This nanobody is modelled against the DUF6398 domain-containing protein from Gammaproteobacteria.

Target sequence: MLKHSTKRIPVHLKDRFSKVENLITAYAKGNLDDEYLEYCLYLTAALARKKETPFTKGKEKLWACGIIHAIGMVNFLFDKNTKPFVSASDLYSDFGVSSSSGSARSKLIRDLFDMFPSDPNWTLPSRQYDNPLIWLASVNGHIVDIRQMPLEVQEQAFEQNIIPFIPQ

Starting nanobody sequence: QVQLVESGGGLVQPGRSLRLSCAASGYTISSKTMAWYRQAPGKQRELVASISTGGSTNYADSVKGRFTISRDNGKNTVYLQMNSLKPEDTAVYYCNVYRDLYWGQGTQVTVSS

This is the structural model for those sequences.
């Protein structure tokens, strides 16, 4: 599993990181929850640490919108049946960005990190147990759901950082 | 049942190249996402590169532009072309099905002047 952190921000990007962090934090307090906030900040830090990062340029509000949108796409933020829910148009409007700019920035971020819906690396903690992609692994070349395997196999998968916790 | 045998490692000078091979037996690799990992002394095993069934590739940032993963489904074999080798690339290299729990012996790569 990918290990997330907000540490080791390049010195020349610490000010920009802080400004984007403040924008995300303000939005999350009114519209999201603590785990969304944490994962958005993990993604922001990973973006700042990226080799040849594009984070050096562009408006902070567009980056904040794109980051929230990217985490939202993985976790179904824009599906009315999911909690929390916001519409994509409201997200763009709340940051004062156009839908074309906001969606393009989100796609740029998602392409940089190979993010996709239900991506195990960016699935929020509250959604992890029910995400089958987190639990699919291989045992001697056979794809299995680790939740259905004996405890010894689950422990080996956890020790190897294949699964985020022992699901029994 | 499944055997994955890595080969092609060795001692090389910085800036040189090596090509690793991974021969599979006991099943075909064509339906599997295959990957190369490495483990340096005192470090955790890390993913280096992966290649999907459709041929899409992903690389660790530390090796992008220098390493190339490829597959030959007809030979049931996966390759890692390692160019511009650095001392930091010194490790045992393992081939495996992506996210498989069981590991072979690997092949040692040592980059030293």
């Amino acid at each position: 599993m990918l290990k997330h952190s907000t540490k080791r921000i390049p010195v020349h990007l610490k000010d920009r990181f802080s400004k984007v962090e403040n924008l995300i934090t303000a939005y999350a307090k009114g519209n999201l929850d603590d785990e969304y906030l944490e994962y958005c900040l993990y993604l922001t830090a990973a973006l700042a640490r990226k080799k040849e990062t594009p984070f050096t340029k562009g408006k902070e509000k567009l980056w904040a919108c794109g980051i929230i949108h990217a985490i939202g796409m993985v976790n179904f933020l824009f599906d009315k049946n999911t909690k929390p829910f916001v519409s994509a148009s409201d997200l763009y409007s709340d940051f004062g960005v156009s839908s074309s700019s906001g969606s393009a920035r989100s796609k740029l971020i998602r392409d940089l990190f190979d993010m996709f819906p239900s991506d195990p690396n960016w699935t929020l903690p509250s959604r992890q147990y029910d995400n089958p992609l987190i639990w699919l692994a291989s045992v001697n070349g056979h794809i299995v759901d680790i939740r259905q395997m004996p405890l010894e196999v689950q422990e080996q998968a956890f020790e190897q950082n294949i699964i985020p916790f022992i699901p029994q | 049942q499944v055997q994955l045998v890595e080969s092609g490692g060795g001692l090389v000078q910085p800036g040189r190249s090596l090509r690793l091979s991974c021969a599979a037996s006991g099943y075909t690799i064509s339906s599997k996402t295959m990957a190369w990992y490495r483990q340096a002394p005192g470090k955790q095993r890390e993913l280096v590169a992966s290649i999907s069934t459709g041929g899409s590739t992903n690389y660790a940032d530390s090796v992008k532009g220098r390493f190339t993963i490829s597959r030959d489904n007809g030979k049931n074999t996966v390759y890692l072309q390692m160019n511009s080798l650095k001392p930091e690339d010194t490790a045992v290299y393992y081939c495996n099905v992506y996210r498989d729990l069981y590991w072979g012996q690997g092949t040692q790569v040592t980059v030293s002047s």

Numbering runs sequentially along each chain. Every structure here, and every verdict on binding, is a computed prediction that no experiment has tested.

## Tyr27 to Phe, Tyr102 to Trp

What happens when two of the nanobody's tyrosines become other aromatics? Tyr27, in CDR1, has no steady contact with the target. Tyr102, in CDR3, lies against the target's Val139 and Asn140, where a strand runs into a loop.

The mutant is predicted to be strongly damaging, so the starting design remains the reference. The model finds no dependable placement for either new side chain. Trp is bulkier than Tyr, which may be awkward at 102, but the two edits come together and neither can be blamed alone.

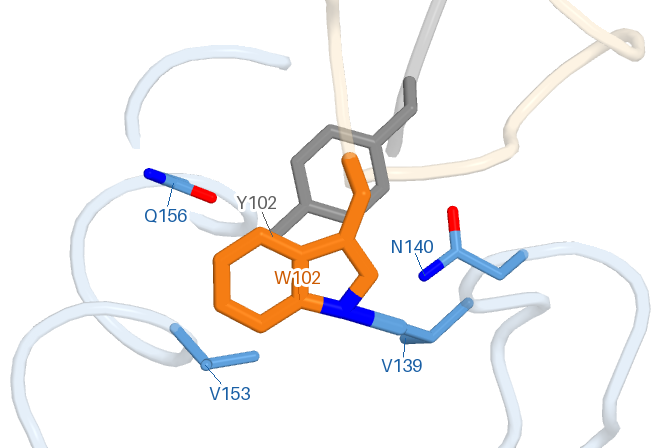
Tyr102 to Trp in close-up, with the old side chain in gray, the new one in orange and the target's Val139, Asn140, Val153 and Gln156 in blue. Throughout, dashed lines are the polar contacts of just the one model drawn; a bond that most other predictions lack is treated as absent in the text.

## Asp100 to Thr, Leu101 to Ile

Can the middle of CDR3 change its chemistry? The nanobody's Asp100 hydrogen-bonds to the target's Ser138 and to the backbone of Asn140 and Gly141, and also packs against Ser138, Val139 and Asn140. Its neighbor Leu101 packs on Val139, Ala157 and Ile162, while its backbone bonds to Ser138 and Gln160.

This mutant underperforms in silico by a wide margin, and the reference stands. No trustworthy pose emerges, so the new contacts are unknown. Thr lacks the negative charge of Asp, a plausible part of the loss; Ile is as greasy as Leu but differently shaped, and its share is unclear.

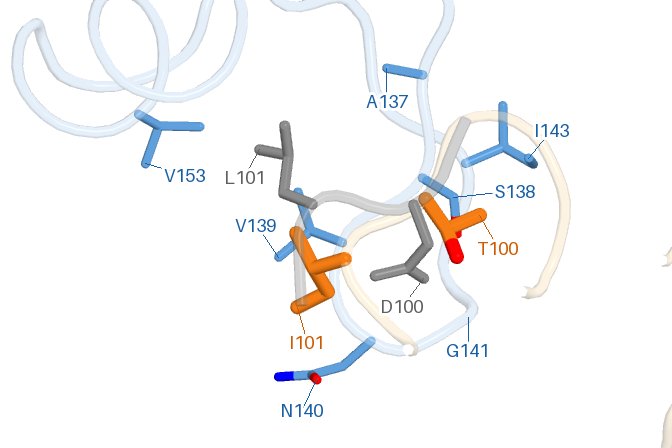
Asp100 to Thr and Leu101 to Ile, laid onto the reference's pose near the target's Ala137, Ser138, Val139, Asn140, Gly141, Ile143 and Val153.

## Tyr27 to Phe, Arg99 to Ser

How much rests on a single arginine? The nanobody's Arg99, in CDR3, reaches the backbone of the target's Ile134, Leu136 and Ile162 with its side chain. It also packs on Ile162 and pairs backbone to backbone with Ser138. Tyr27 again starts without a steady contact.

The prediction is deleterious, and heavily so; the reference is unchanged. The model cannot place the altered residues with confidence. Ser is short and uncharged, so it probably cannot replace Arg99's long reach, though Phe27 changes at the same time.

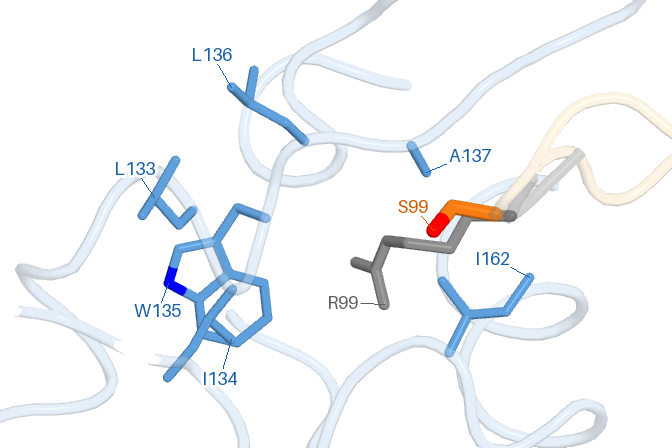
Arg99 to Ser, laid onto the reference's pose beside the target's Leu133, Ile134, Trp135, Leu136, Ala137 and Ile162.

## Val97 to Ile, Arg99 to Lys

If the positive charge at 99 is kept, is that enough? Here Arg99, with its bonds to the backbone of the target's Ile134, Leu136 and Ile162, becomes Lys. Val97, which only grazes the target's Ser138 and Gly141, gains a little bulk as Ile.

The mutant is predicted to be harmful, though less drastically than a far worse result would be, and the reference holds. Its pose is again uncertain. Lys keeps the charge but has fewer hydrogen-bonding groups than Arg, which may matter here; the paired edit leaves that unproven.

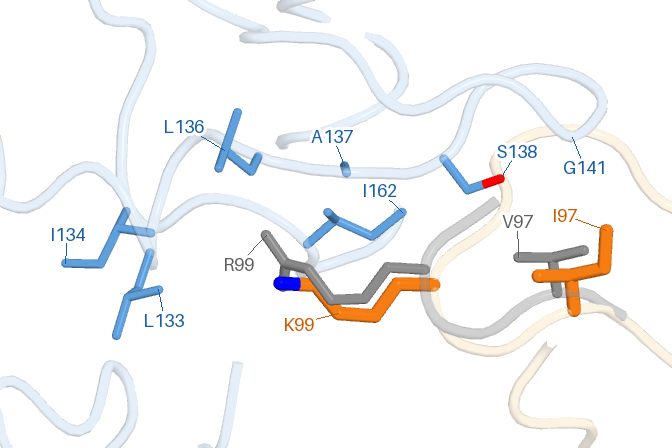
Val97 to Ile and Arg99 to Lys near the target's Leu133, Ile134, Leu136, Ala137, Ser138, Gly141 and Ile162.

## Leu101 to Thr, Tyr102 to Arg

What if two neighboring CDR3 residues both become more polar? Leu101 fills a greasy patch formed by the target's Val139, Ala157 and Ile162. Tyr102 rests on Val139 and Asn140.

In silico, the mutant falls far below the reference, which is retained. Neither replacement has a reliable position. Thr is smaller and less greasy than Leu, so weaker packing at 101 is a reasonable suspicion, but Arg102 could contribute as well.

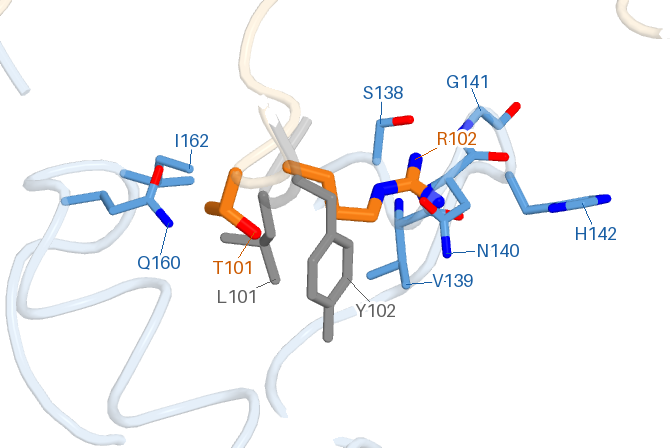
Leu101 to Thr and Tyr102 to Arg, laid onto the reference's pose with the target's Ser138, Val139, Asn140, Gly141, His142, Gln160 and Ile162.

## Val97 to Ala, Tyr98 to Met

Do residues at the edge of the contact matter? In CDR3, Val97 only brushes the target's Ser138 and Gly141, and Tyr98 only brushes Ser138.

The pair is predicted to be severely damaging, and the reference does not move. There is no confident model of what replaces those light touches. The original contacts are too slight to explain so large a fall, so the cause stays open.

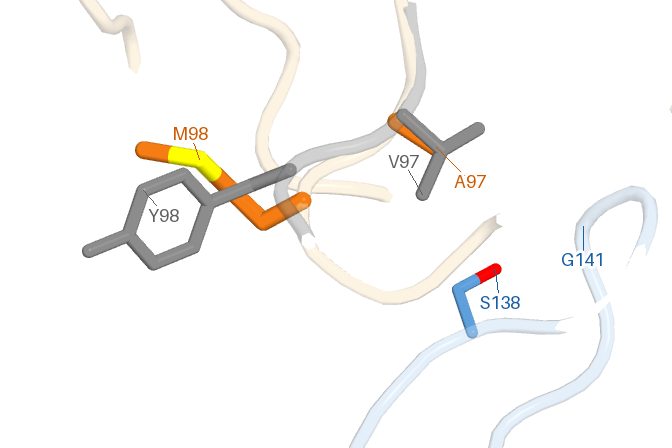
Val97 to Ala and Tyr98 to Met, laid onto the reference's pose beside the target's Ser138 and Gly141.

## Tyr27 to Lys, Tyr102 to Trp

Suppose Trp102 returns, now with a positive charge at position 27. Tyr102 still covers the target's Val139 and Asn140 in the reference, and Tyr27 still lacks a steady contact. What does the new partner do?

The mutant is predicted to be highly deleterious, leaving the reference in place. Once more, no settled pose shows the new contacts. Trp102 has now failed beside both Phe27 and Lys27, which is consistent with its bulk being unwelcome, though it has never been tried alone.

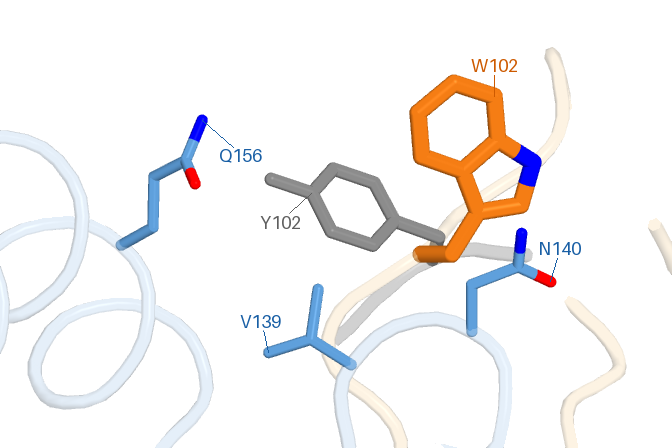
Tyr102 to Trp near the target's Val139, Asn140 and Gln156.

## Arg99 to His, Asp100 to Thr

Can this pair of charged residues be softened together? Arg99 holds the backbone of the target's Ile134, Leu136 and Ile162. Asp100 holds Ser138 and the backbone of Asn140 and Gly141.

The result is predicted to be harmful on a large scale; the reference survives. The model gives no dependable account of His99 or Thr100. His is shorter than Arg and Thr is neutral where Asp is negative, so reach and charge may both be lost, in proportions that cannot be separated.

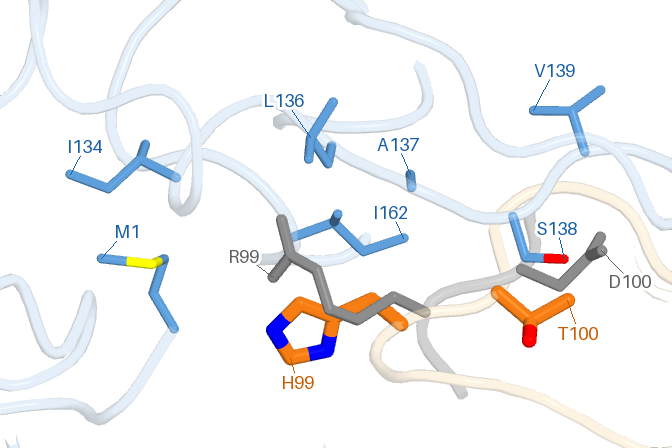
Arg99 to His and Asp100 to Thr near the target's Met1, Ile134, Leu136, Ala137, Ser138, Val139 and Ile162.

## Arg99 to Phe, Tyr102 to Phe

Would an aromatic ring serve at 99, with another kept at 102? Arg99 contributes the backbone bonds already described and packs on the target's Ile162. Tyr102 packs on Val139 and Asn140.

The mutant underperforms in silico, again by a great deal, and the reference carries on. Neither Phe can be placed with assurance. Phe99 has no charge and no side-chain hydrogen bonds to offer, which probably hurts; the effect of Phe102 is hidden behind it.

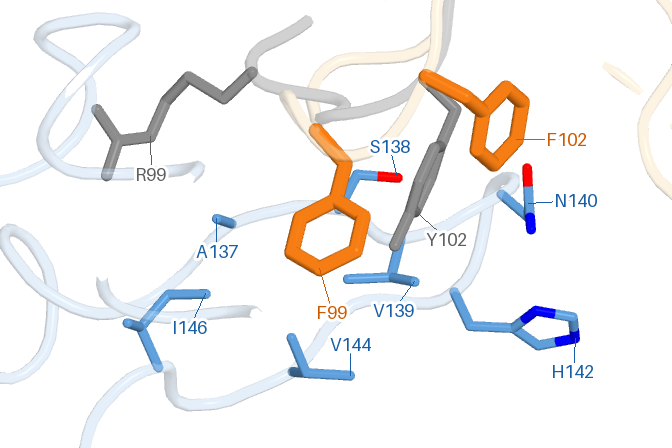
Arg99 to Phe and Tyr102 to Phe, laid onto the reference's pose with the target's Ala137, Ser138, Val139, Asn140, His142, Val144 and Ile146.

## Tyr98 to Arg, Leu101 to Tyr

Is there room for a larger side chain at 101? Leu101 nestles against the target's Val139, Ala157 and Ile162. Tyr98, which becomes Arg, barely meets Ser138.

Prediction calls this mutant strongly damaging, and the reference persists. Its pose is unresolved. Tyr is larger and more polar than Leu, so it may suit the greasy patch poorly, but Arg98 is changed too.

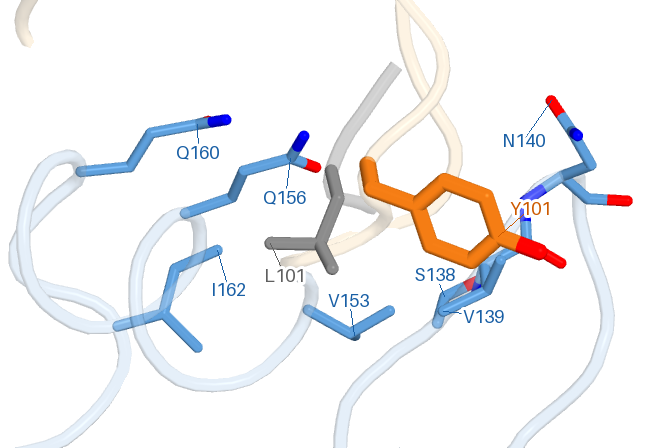
Leu101 to Tyr, laid onto the reference's pose near the target's Ser138, Val139, Asn140, Val153, Gln156, Gln160 and Ile162.

## Arg99 to Leu, Asp100 to Tyr

What if both charges give way to larger or greasier groups? Arg99 bonds to the backbone of the target's Ile134, Leu136 and Ile162; Asp100 bonds to Ser138 and the backbone of Asn140 and Gly141.

The mutant is predicted to be profoundly harmful, and the reference is kept. No reliable contacts can be read from the model. Two charged, hydrogen-bonding side chains disappear at once, a likely source of trouble that cannot be divided between them.

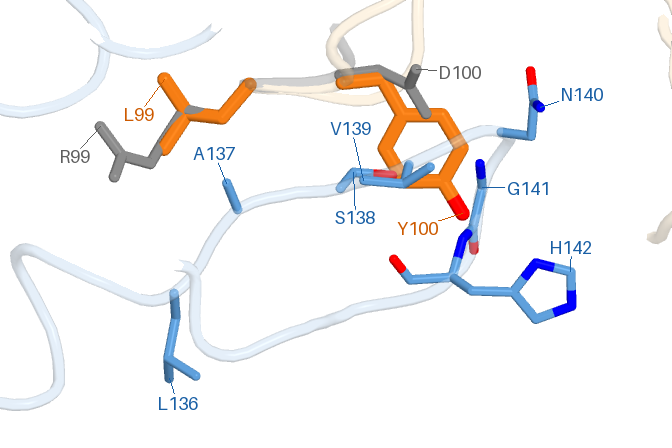
Arg99 to Leu and Asp100 to Tyr, laid onto the reference's pose beside the target's Leu136, Ala137, Ser138, Val139, Asn140, Gly141 and His142.

## Asp100 to Glu, Tyr102 to Met

Can Asp100 grow longer without losing its charge, while Tyr102 gives up its ring? Asp100 bonds to the target's Ser138 and the backbone of Asn140 and Gly141, and Tyr102 packs on Val139 and Asn140.

This mutant is predicted to be advantageous, a clear gain, and becomes the reference. Glu100 keeps every listed contact of Asp100. Met102 still packs on Asn140 but no longer on Val139. Retained charge fits the result at 100, yet the contacts do not explain the improvement, and the credit belongs to the pair.

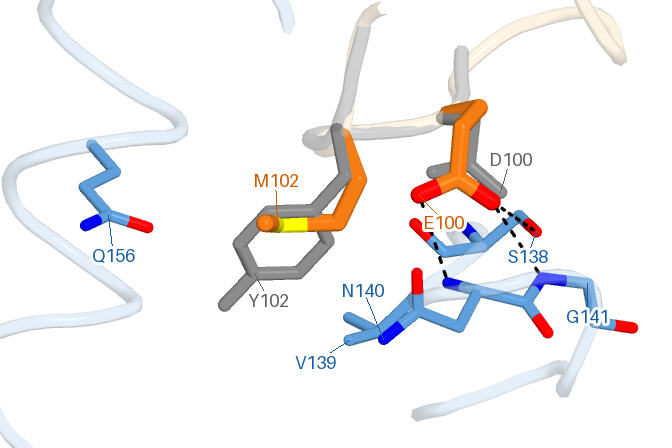
Asp100 to Glu and Tyr102 to Met near the target's Ser138, Val139, Asn140, Gly141 and Gln156.

## Lys32 to Gly, Val97 to Ile

Now both edits build on Glu100 and Met102. Lys32, in CDR1, hydrogen-bonds to the backbone of the target's Gly141; Gly has no side chain to do so. Val97 lightly touches Ser138. How does the exchange balance?

The mutant outperforms in silico by a large margin and becomes the reference. Gly32 makes no steady contact, and Ile97 lightly touches Ser138 and Gly141. Elsewhere, the nanobody's Val2 packs on Asn140 and bonds to it through its backbone, and Tyr27 packs on Gly141, while Arg99 loses its packing on Ala137. Removing the bulk of Lys32 may let the neighborhood resettle, but the two edits are not separated.

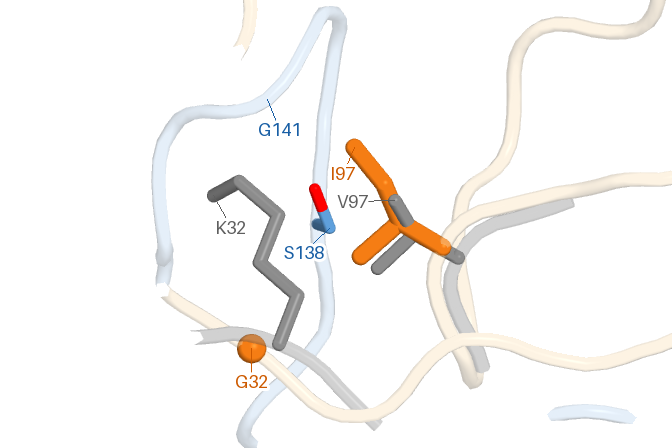
Lys32 to Gly and Val97 to Ile beside the target's Ser138 and Gly141.

## Tyr27 to Pro, Leu101 to Tyr

In this reference Tyr27 does touch the target, packing on Gly141. What follows if it becomes Pro, while Leu101, still packed on the target's Val139, Ala157 and Ile162, becomes Tyr?

The mutant is predicted to be deleterious by a wide margin, so the reference remains. No firm pose reveals the replacements' contacts. Tyr101 has now failed with two different partners, in keeping with a poor fit for its size and polarity, though Pro27 also removes a useful aromatic ring.

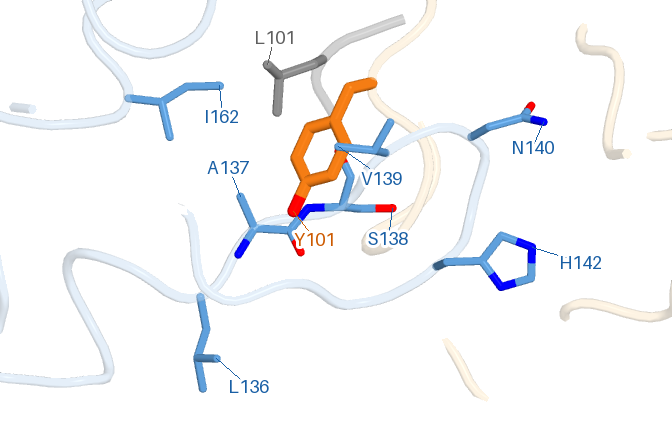
Leu101 to Tyr, laid onto the reference's pose with the target's Leu136, Ala137, Ser138, Val139, Asn140, His142 and Ile162.

## Glu100 to Asp, Met102 to Tyr

Does the Glu100 and Met102 pair still matter once Gly32 and Ile97 are present? Glu100 bonds to the target's Ser138 and the backbone of Asn140 and Gly141, and packs on Ser138, Val139 and Asn140. Met102 packs on Asn140. Both now revert.

The mutant is predicted to be damaging, a plain loss, and the reference stays. Asp100 keeps the hydrogen bonds but no longer packs on Asn140; Tyr102 packs on both Val139 and Asn140. The shorter Asp may give up some useful contact, but Tyr102 gains some, so the contacts alone do not settle the matter.

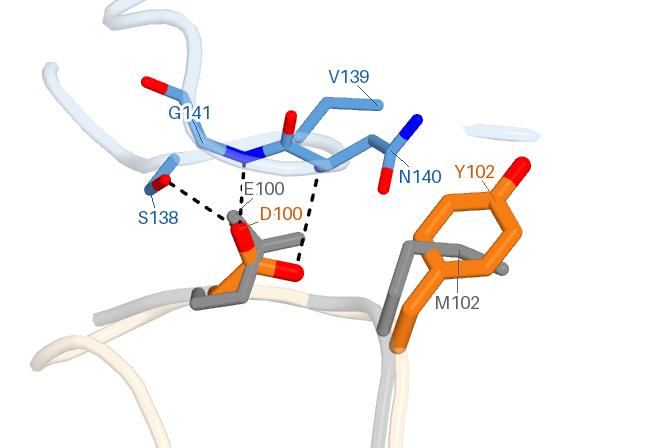
Glu100 to Asp and Met102 to Tyr near the target's Ser138, Val139, Asn140 and Gly141.

## The design that leads

The best prediction overall carries Gly32, Ile97, Glu100 and Met102, and ranks far above the starting design.

Final nanobody sequence: QVQLVESGGGLVQPGRSLRLSCAASGYTISSGTMAWYRQAPGKQRELVASISTGGSTNYADSVKGRFTISRDNGKNTVYLQMNSLKPEDTAVYYCNIYRELMWGQGTQVTVSS

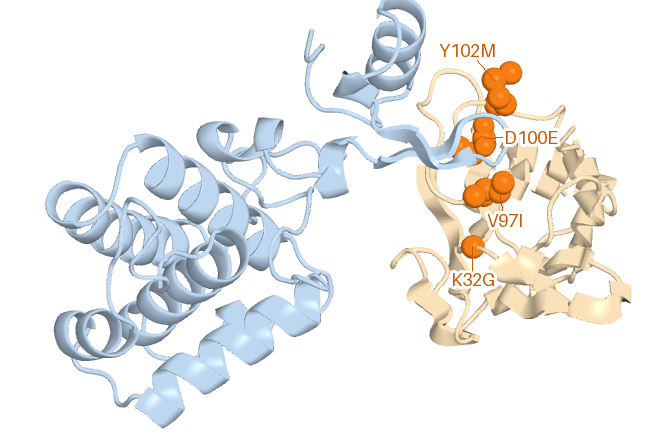
The whole final complex, with the target in pale blue, the nanobody in pale orange and the side chains that differ from the start as orange spheres.

## What this target wants from a binder

The predictions favor a CDR3 that follows the target's stretch from Ile134 to Gly141. At 99, keep Arg: Ser, Lys, His, Phe and Leu all appear in losing mutants, though always with a second edit. Its long, charged side chain serves the exposed backbone of Ile134, Leu136 and Ile162.

At 100, favor a negative charge. Thr and Tyr accompany losses, while Glu, paired with Met102, does better than Asp paired with Tyr102. At 101, keep Leu against Val139, Ala157 and Ile162; Ile, Thr and Tyr all appear in failures. At 102, Met beside Glu100 is the favored choice, and Trp, Arg and Phe are best avoided, with the caution that none was tested alone.

Around this core, Gly32 with Ile97 is favored as a pair, and Tyr27 is worth keeping where it packs on Gly141. Tyr98 also looks worth leaving alone, though its faint contact does not say why. In the framework, Asp61 forms a salt bridge with the target's Lys50, so a negative charge suits that spot.